Single mutations in a nanobody against an enterococcal HNH endonuclease

The target was an HNH endonuclease from Enterococcus, a member of a widespread family of DNA-cutting enzymes. The chain used here may be only one domain of the protein.

Target sequence: MPIDSFYKSKRWIKKKNAILRRYQYECQESKRYGIRVKAEMVHHIYPRKEYPELAFVDWNLLPLTHKKHNMFHDRENDEIIGEGLYWQRKRQKEFERWKKDRESPPPFEI

The binder was a nanobody, or VHH, of 114 residues. Residues are numbered sequentially along each chain, so the binder's numbers do not follow a standard antibody scheme.

Starting binder sequence: QVQLQESGGGLVQAGGSLRLSCAASGSITSIDSMGWYRQAPGKQREFVAISYLNKYSPAGSVKGRFTISRDNAKNTVYLQMNSLEPEDTAVYYCNVLQDDDEYWGQGTQVTVSA

The two are predicted to dock like this:
Amino acid sequence: MPIDSFYKSKRWIKKKNAILRRYQYECQESKRYGIRVKAEMVHHIYPRKEYPELAFVDWNLLPLTHKKHNMFHDRENDEIIGEGLYWQRKRQKEFERWKKDRESPPPFEI
Amino acid sequence: QVQLQESGGGLVQAGGSLRLSCAASGSITSIDSMGWYRQAPGKQREFVAISYLNKYSPAGSVKGRFTISRDNAKNTVYLQMNSLEPEDTAVYYCNVLQDDDEYWGQGTQVTVSA
């Protein structure tokens, strides 16, 4: 598998390690079922390809095993599927707030 | 709080069909996702299907055989299980997400005999 240069960057490696440490190095999907398994990677809940501005945003980052991460993706349709949709819903409020903030300031902010 | 009640489980011969239902009640505001999971004896609980934002996504192992559907007026999710195999034998659990809170049902037993 070719390695995307983003995932080699020092900024990403530092963020990934911080996120892993915050979650005690536990796969968060497995934790839903009471299973403690070491996370192997950090998943972008809202994909980086579509949302590059969320690449380093903490609420968008989720420790997983590779097995669970693979189950979140439909490689044929390039979509988030299955349990990945659960996590998108769980972060939907943060996502909608982020979208509103990037459009323009509220009329009464100034 | 949200209460979940599964129904429709039972014993069925291989090749048969069952339809599971899960009704949500209690402090319902806006149910964001509903889904089905299962746990076979001696195995870890696994994902079966989810309904979220008008998307319906089955697990690969049941794709083409199981169909999830949702009745928002009744706050009920359904799992239509066709072409059942003995390997589908498990306790099936309903799962609901509302406002960051995850709720699980008590489960309904599905047993598929050869």

The site on the target was mostly helical, taking in E29, R32, Y33, M71 and much of the stretch from E83 to K93, together with the loop residues I35, E79, I81 and G82. It offered a mixture of charged, aromatic and aliphatic side chains.

None of these binders was made or assayed, and every structure and outcome is a prediction. Each trial put one mutation into the binder and compared the result with the baseline, the best design up to that point. The first baseline was the starting nanobody, which could not be placed on the target with confidence.

Trial 1 was S57W, in CDR2, and computed binding went down. A small hydroxyl side chain gave way to the largest aromatic one, but neither version of the binder docked convincingly, so the loss could not be traced to any contact. Serine stayed.

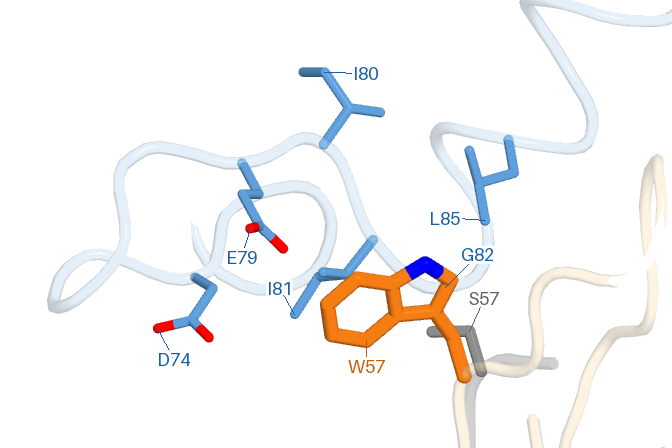
S57W near the target's E79, I81, G82 and L85, with the old side chain in gray, the new one in orange and target residues in blue. In every panel, a dashed line is a polar contact in that particular model; the discussion ignores those that don't recur across predictions.

In trial 2, D32N in CDR1 left computed binding about where it was. Asparagine keeps the size of aspartate while giving up its charge. With the placement uncertain before and after, this said little about what the charge might do in a docked complex. The mutation was not kept.

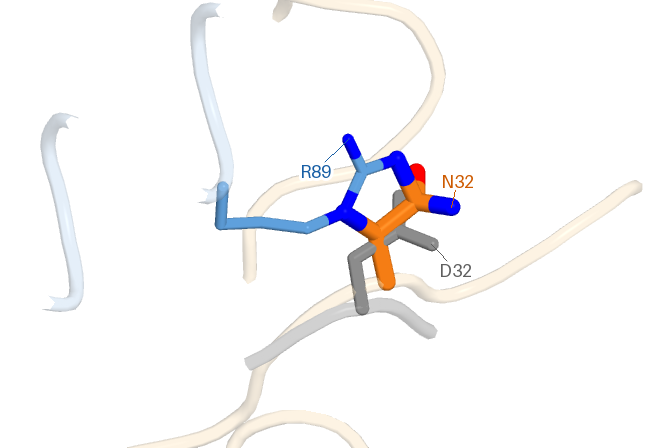
D32N shown with the target's R89.

Trial 3 moved to CDR3 with E102I, and the modelled interface deteriorated. A flexible acid became a branched hydrocarbon that can form neither salt bridges nor side-chain hydrogen bonds. There was still no reliable pose to show whether either ability mattered, and the baseline stood.

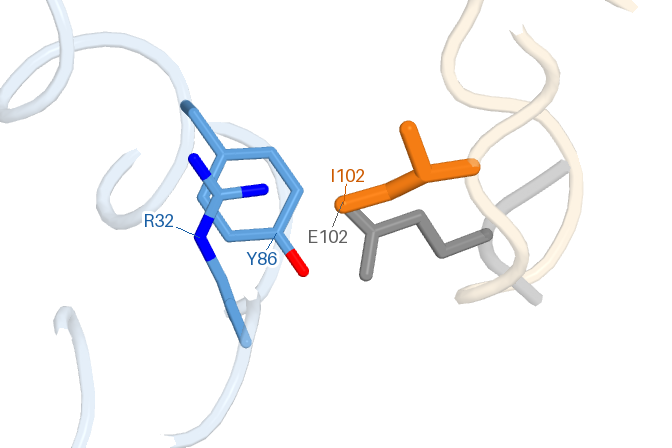
E102I shown with the target's R32 and Y86.

With S57V, in trial 4, computed binding went down. Valine is far smaller than tryptophan, so great bulk alone seemed an unlikely reason for both losses at this position. Both substitutions removed the serine hydroxyl, though the uncertain docking left that as a guess.

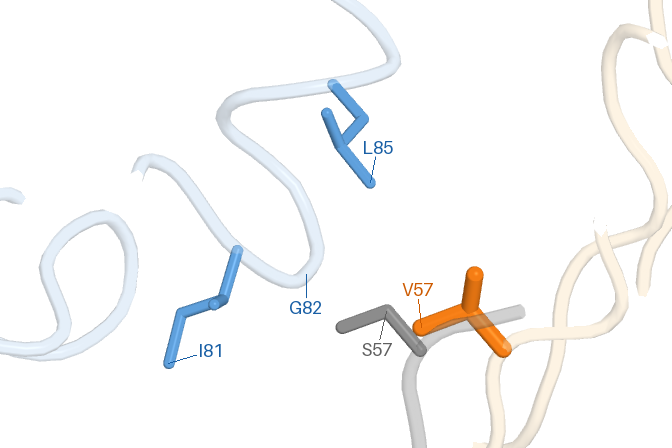
S57V beside the target's I81, G82 and L85.

Trial 5 tested E102Q, and the modelled interface deteriorated. Glutamine preserves the length of glutamate and can still hydrogen-bond, but it is neutral. Together with E102I, this suggested that the negative charge was useful, although no partner for it could yet be assigned. Glutamate was retained.

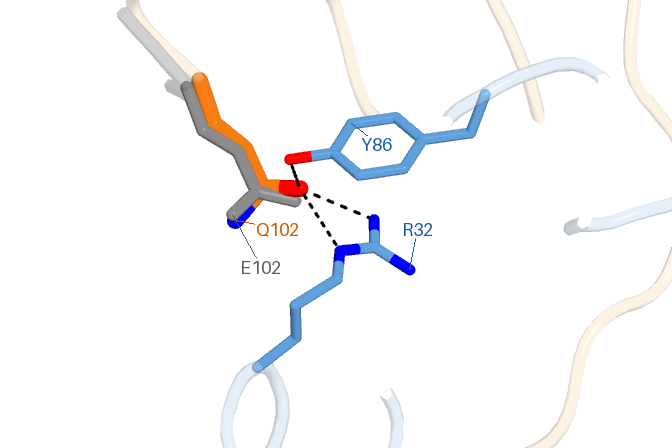
E102Q with R32 and Y86 of the target.

The mutation in trial 6 was K55W, in CDR2, and it sent computed binding down. A flexible, positively charged side chain was exchanged for a broad, rigid ring. Neither design had a trustworthy pose, so the cost of losing the charge could not be separated from that of adding bulk. Lysine stayed.

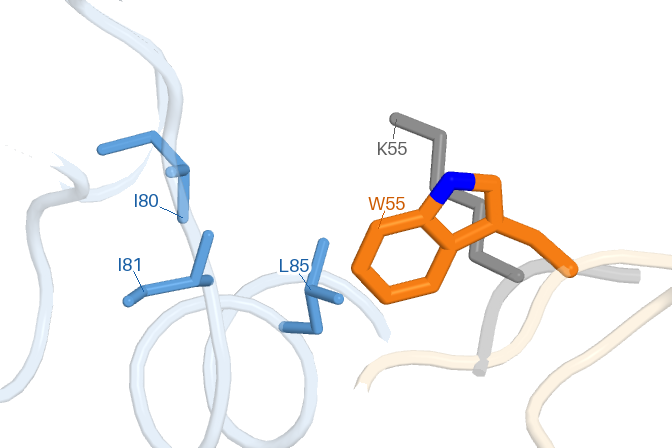
K55W near the target's I80, I81 and L85.

In trial 7, S57R made the modelled interface deteriorate, and the docking remained unresolved. Aromatic, aliphatic and now basic replacements had all done worse than serine. A preference for a small polar residue would fit all three, but no contacts were available to confirm it. The starting nanobody remained the baseline.

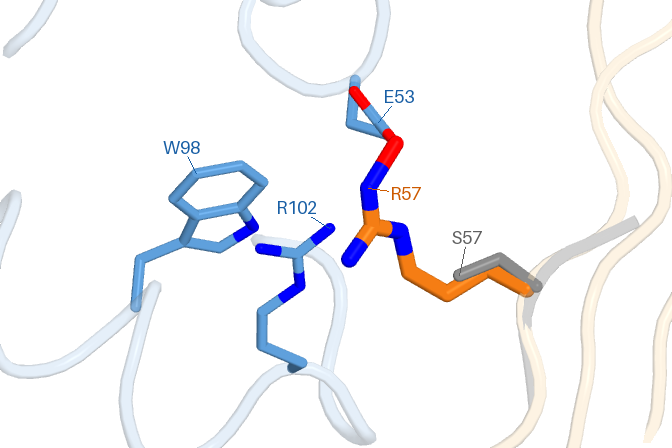
S57R with the target's E53, W98 and R102, the old binder laid onto the new pose.

Trial 8 introduced I50N, in CDR2, and the modelled interface improved. The binder now settled on the target well enough for contacts to be read, yet N50 itself made no consistent contact. Replacing a branched hydrophobe with a polar amide may have removed an awkward fit or shifted the neighbouring loop, but the contacts did not explain the gain. I50N became the baseline.

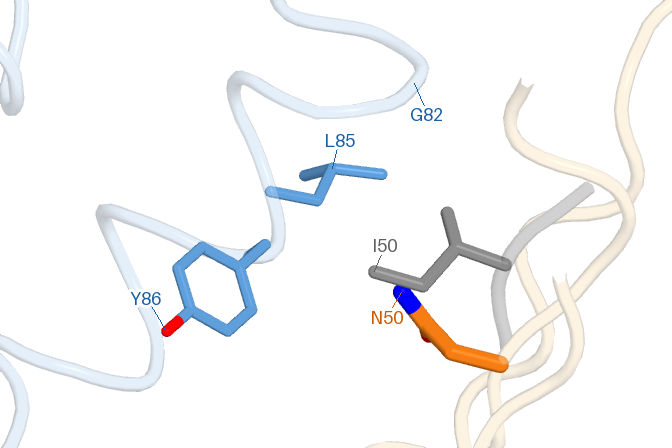
I50N with the target's G82, L85 and Y86.

Trial 9 placed D100W in CDR3, and computed binding went down sharply. The binder's D100 had made a backbone hydrogen bond to the target's K90, while sitting close to the like charge of the target's E94. Removing the acid might have relieved that repulsion, but with tryptophan the complex lost its well-defined pose. The large ring probably did not suit this part of the loop, and aspartate stayed.

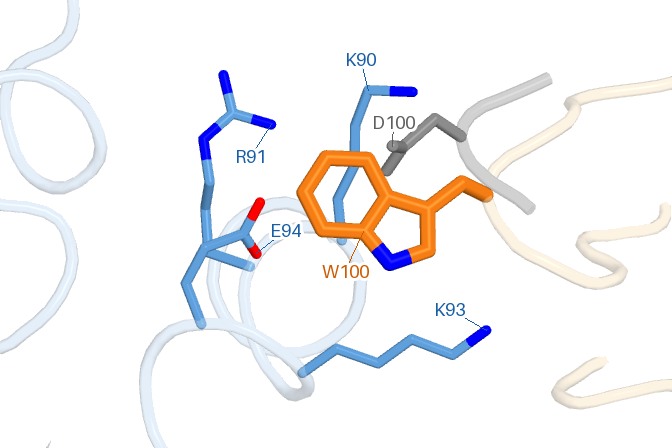
D100W alongside the target's K90, R91, K93 and E94.

For L97D, also in CDR3, trial 10 found computed binding essentially unchanged. Leucine had rested against the target's Y86, R89 and K90. Aspartate still packed against Y86, added a hydrogen bond to it and formed a salt bridge with K90, while the binder's D99 lost its salt bridge to the target's K93. The new polar interactions appeared to do no more than repay what was given up, and the baseline kept leucine.

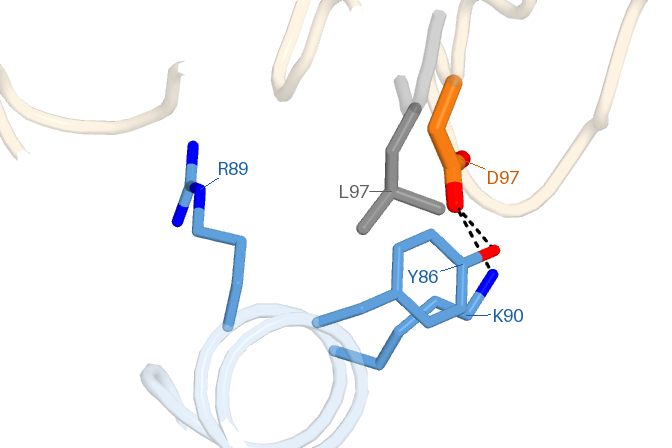
L97D among the target's Y86, R89 and K90.

Trial 11 tried L97Q, and the modelled interface deteriorated. In place of leucine's packing on the target's Y86, R89 and K90, there was no longer a dependable pose at all. One reading is that glutamine gave up the hydrophobic fit without bringing the negative charge that had let aspartate compensate. It was discarded.

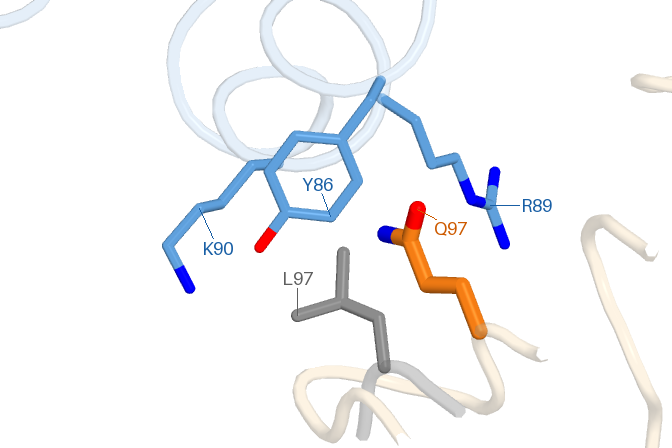
L97Q shown with Y86, R89 and K90 of the target.

In trial 12, S33V in CDR1 drove computed binding up by a large margin. Serine had only grazed the target's R89, whereas valine packed against both Y86 and R89. A tyrosine ring and the aliphatic stem of an arginine make a good surface for a small hydrophobe, which probably accounted for much of the gain.

The rest of the interface shifted too. The binder's N50 came to lie against the target's G82, its S57 against I81, and its N95 gained a hydrogen bond to the target's R32. In exchange, the binder's D32 lost a backbone hydrogen bond to R89, its Y37 stopped packing on the target's R32, and its D99 lost the salt bridge to K93. The baseline became S33V/I50N.

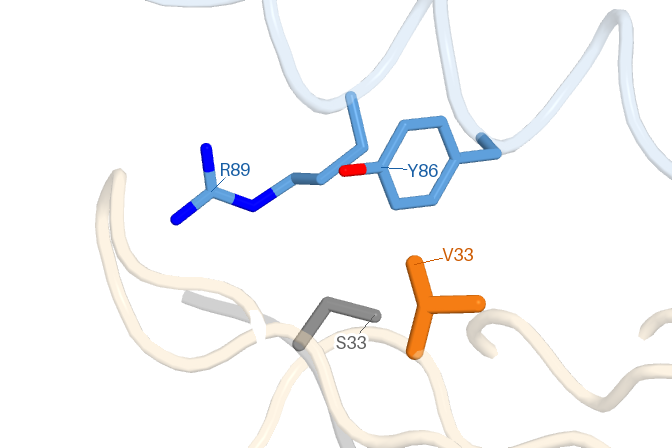
S33V with the target's Y86 and R89.

Trial 13 made L97F, and computed binding went down. Phenylalanine touched the same target residues as leucine, Y86, R89 and K90, and the binder's Y52 gained packing on the target's L85. However, the binder's V33 came away from Y86, and its D100 lost the backbone hydrogen bond to K90. The larger ring seemed to keep its own contacts at its neighbours' expense, so leucine stayed.

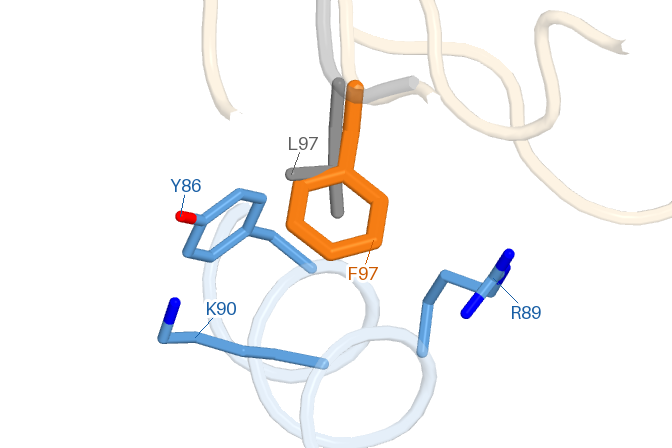
L97F beside the target's Y86, R89 and K90.

With M34A in CDR1, trial 14 saw the modelled interface improve. Neither methionine nor alanine was in steady contact with the target, and the only contact gained was a salt bridge from the binder's D99 to the target's R89. This position usually points into the core of a nanobody, so a smaller residue may have let the loop carrying V33 sit differently. Any such effect was indirect. The baseline became S33V/M34A/I50N.

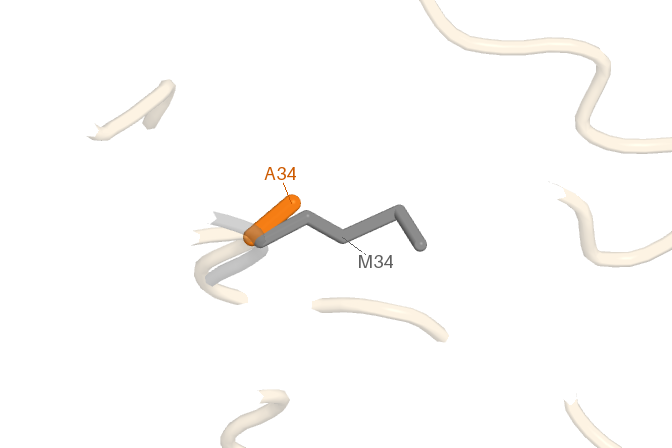
M34A, with no target residue close enough to be drawn.

Trial 15 was D99G, in CDR3, and computed binding held roughly level. The salt bridge to the target's R89 disappeared, leaving glycine with only a glancing contact. That bridge therefore seemed to be worth little by itself, which also made it a doubtful explanation for the benefit of M34A. The baseline kept aspartate.

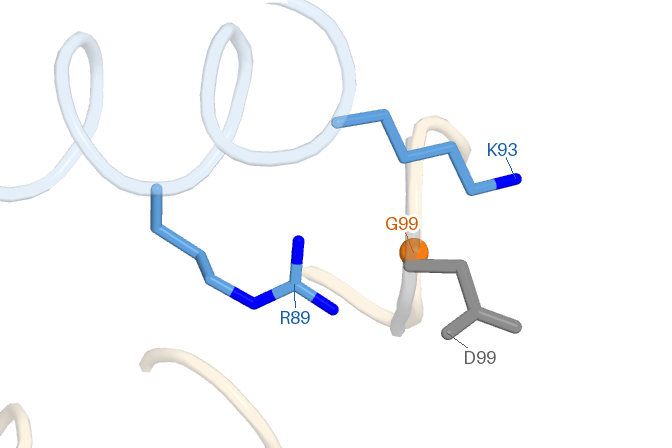
D99G near the target's R89 and K93.

N54T, the CDR2 mutation of trial 16, made no appreciable difference to the modelled interface. Neither side chain engaged the target in a lasting way, so the indifference to swapping one small polar residue for another was easy to understand. It was not carried forward.

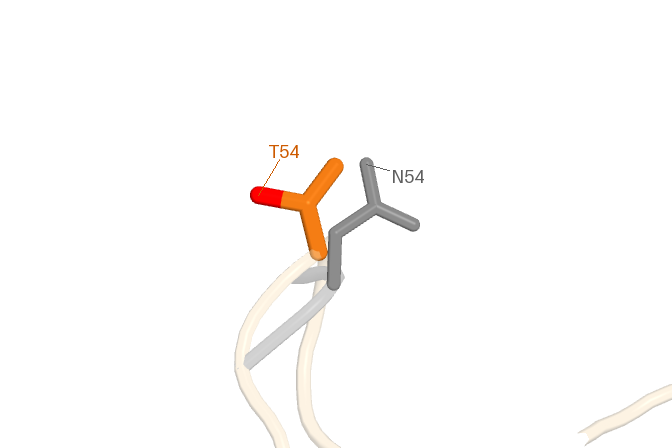
N54T, with no target residue near enough to appear.

In trial 17, D32Y caused the modelled interface to deteriorate severely. The binder's D32 had both packed against the target's R89 and formed a salt bridge with it. Tyrosine kept the packing but offered only a neutral hydrogen bond. Elsewhere, the binder's Y52 gained a hydrogen bond to the target's Q92, and its D99 lost the bridge to R89, leaving that arginine without either acidic partner. Lost charge pairing was a plausible cause, but bulk may have counted too, since D32N had been harmless, albeit in a binder with no settled pose. Aspartate stayed.

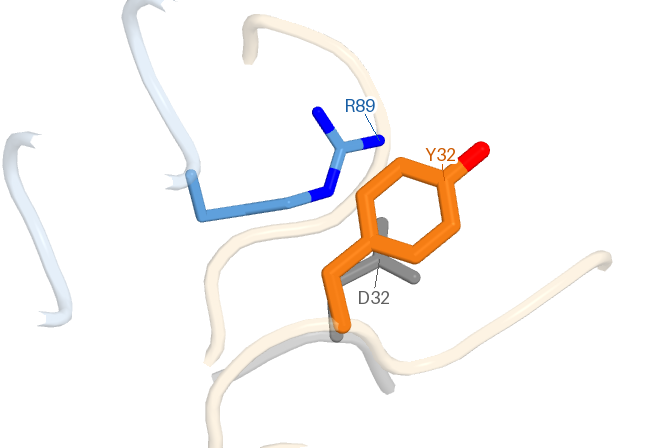
D32Y with R89 of the target.

Trial 18 tested N50V, and computed binding went down steeply. In this baseline, N50 packed on the target's G82 and hydrogen-bonded to its backbone. Valine preserved the packing but could not make the bond. The binder's K55 also lost its packing on the target's L85, and its D99 the bridge to R89. Since the original isoleucine had likewise done worse than asparagine, the exposed backbone at G82 appeared to suit a polar amide better than a branched hydrocarbon. Asparagine was retained.

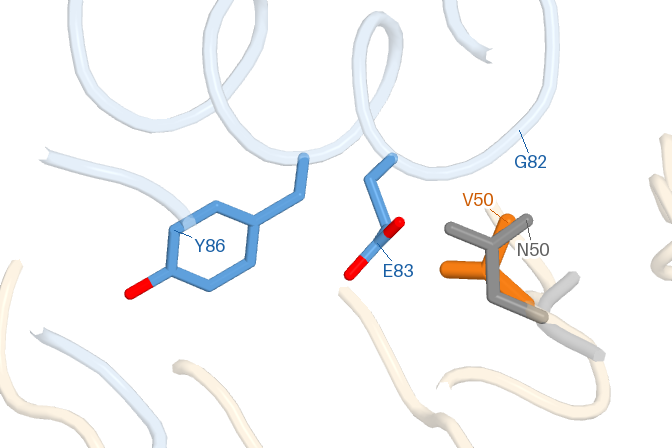
N50V next to the target's G82, E83 and Y86.

Trial 19 brought L97V, and the modelled interface deteriorated markedly. Valine, one carbon shorter, still reached the target's Y86 but no longer packed on R89 or K90. The binder's V33 lost its own contact with Y86, and its D99 the bridge to R89, while a new salt bridge from its D100 to R89 did not make up the difference. With valine and phenylalanine both falling short, the fit seemed to depend on leucine's size and shape as well as its hydrophobicity. The baseline stood.

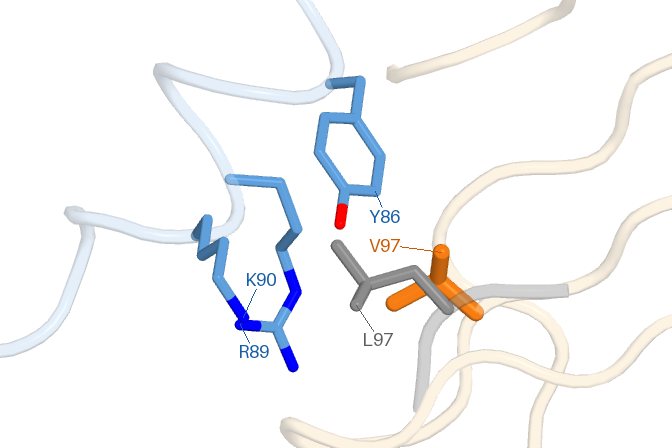
L97V with the target's Y86, R89 and K90.

The best design overall was S33V/M34A/I50N. Its computed binding was far above that of the starting nanobody, and its interface was predicted with confidence.

Final binder sequence: QVQLQESGGGLVQAGGSLRLSCAASGSITSIDVAGWYRQAPGKQREFVANSYLNKYSPAGSVKGRFTISRDNAKNTVYLQMNSLEPEDTAVYYCNVLQDDDEYWGQGTQVTVSA

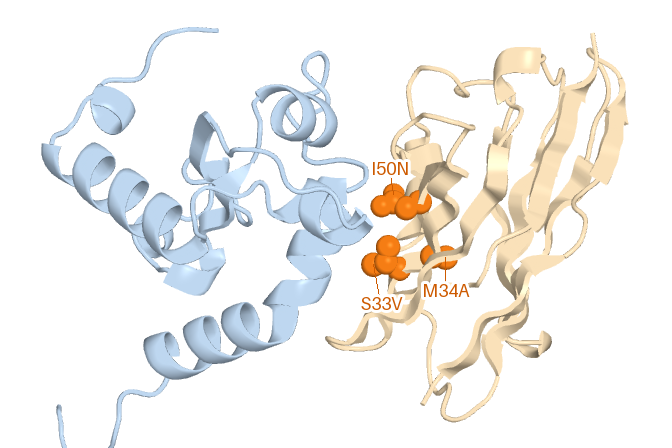
The whole final complex, with the target in pale blue, the binder in pale orange and the side chains that differ from the start as orange spheres.

Against this target, the predictions favored closely fitted aliphatic side chains on the helix bearing Y86, R89 and K90: valine at binder position 33 and leucine at 97, where only aspartate managed to break even. Around them, they favored acids facing the target's basic residues. The binder's D32 paired with R89, its D100 with K93 while hydrogen-bonding through the backbone to K90, and its E102 with the target's R32 while also bonding to and packing on Y86.

Along the target's loop, the predictions favored small polar residues at binder positions 50 and 57, where asparagine and serine hydrogen-bonded to the backbone of G82, and lysine at 55, which paired with E79 and packed on L85. Alanine was preferred to methionine at 34 without touching the target, while 54 and 99 tolerated the substitutions tried.

Other binder residues supported the modelled interface but were never varied. Y37, R45 and W104 in the framework packed on the target's Y33, and Y37 and N95 hydrogen-bonded to the target's R32. The binder's Q44 lay against I35, its F47 against M71, G82 and E83, and its Y52 against L85 and R89.

The changes to avoid, on these predictions, were aromatic rings at binder positions 32, 55, 97 and 100, valine or glutamine at 97, a branched hydrophobe at 50, anything larger than serine at 57, and loss of the negative charge at 102.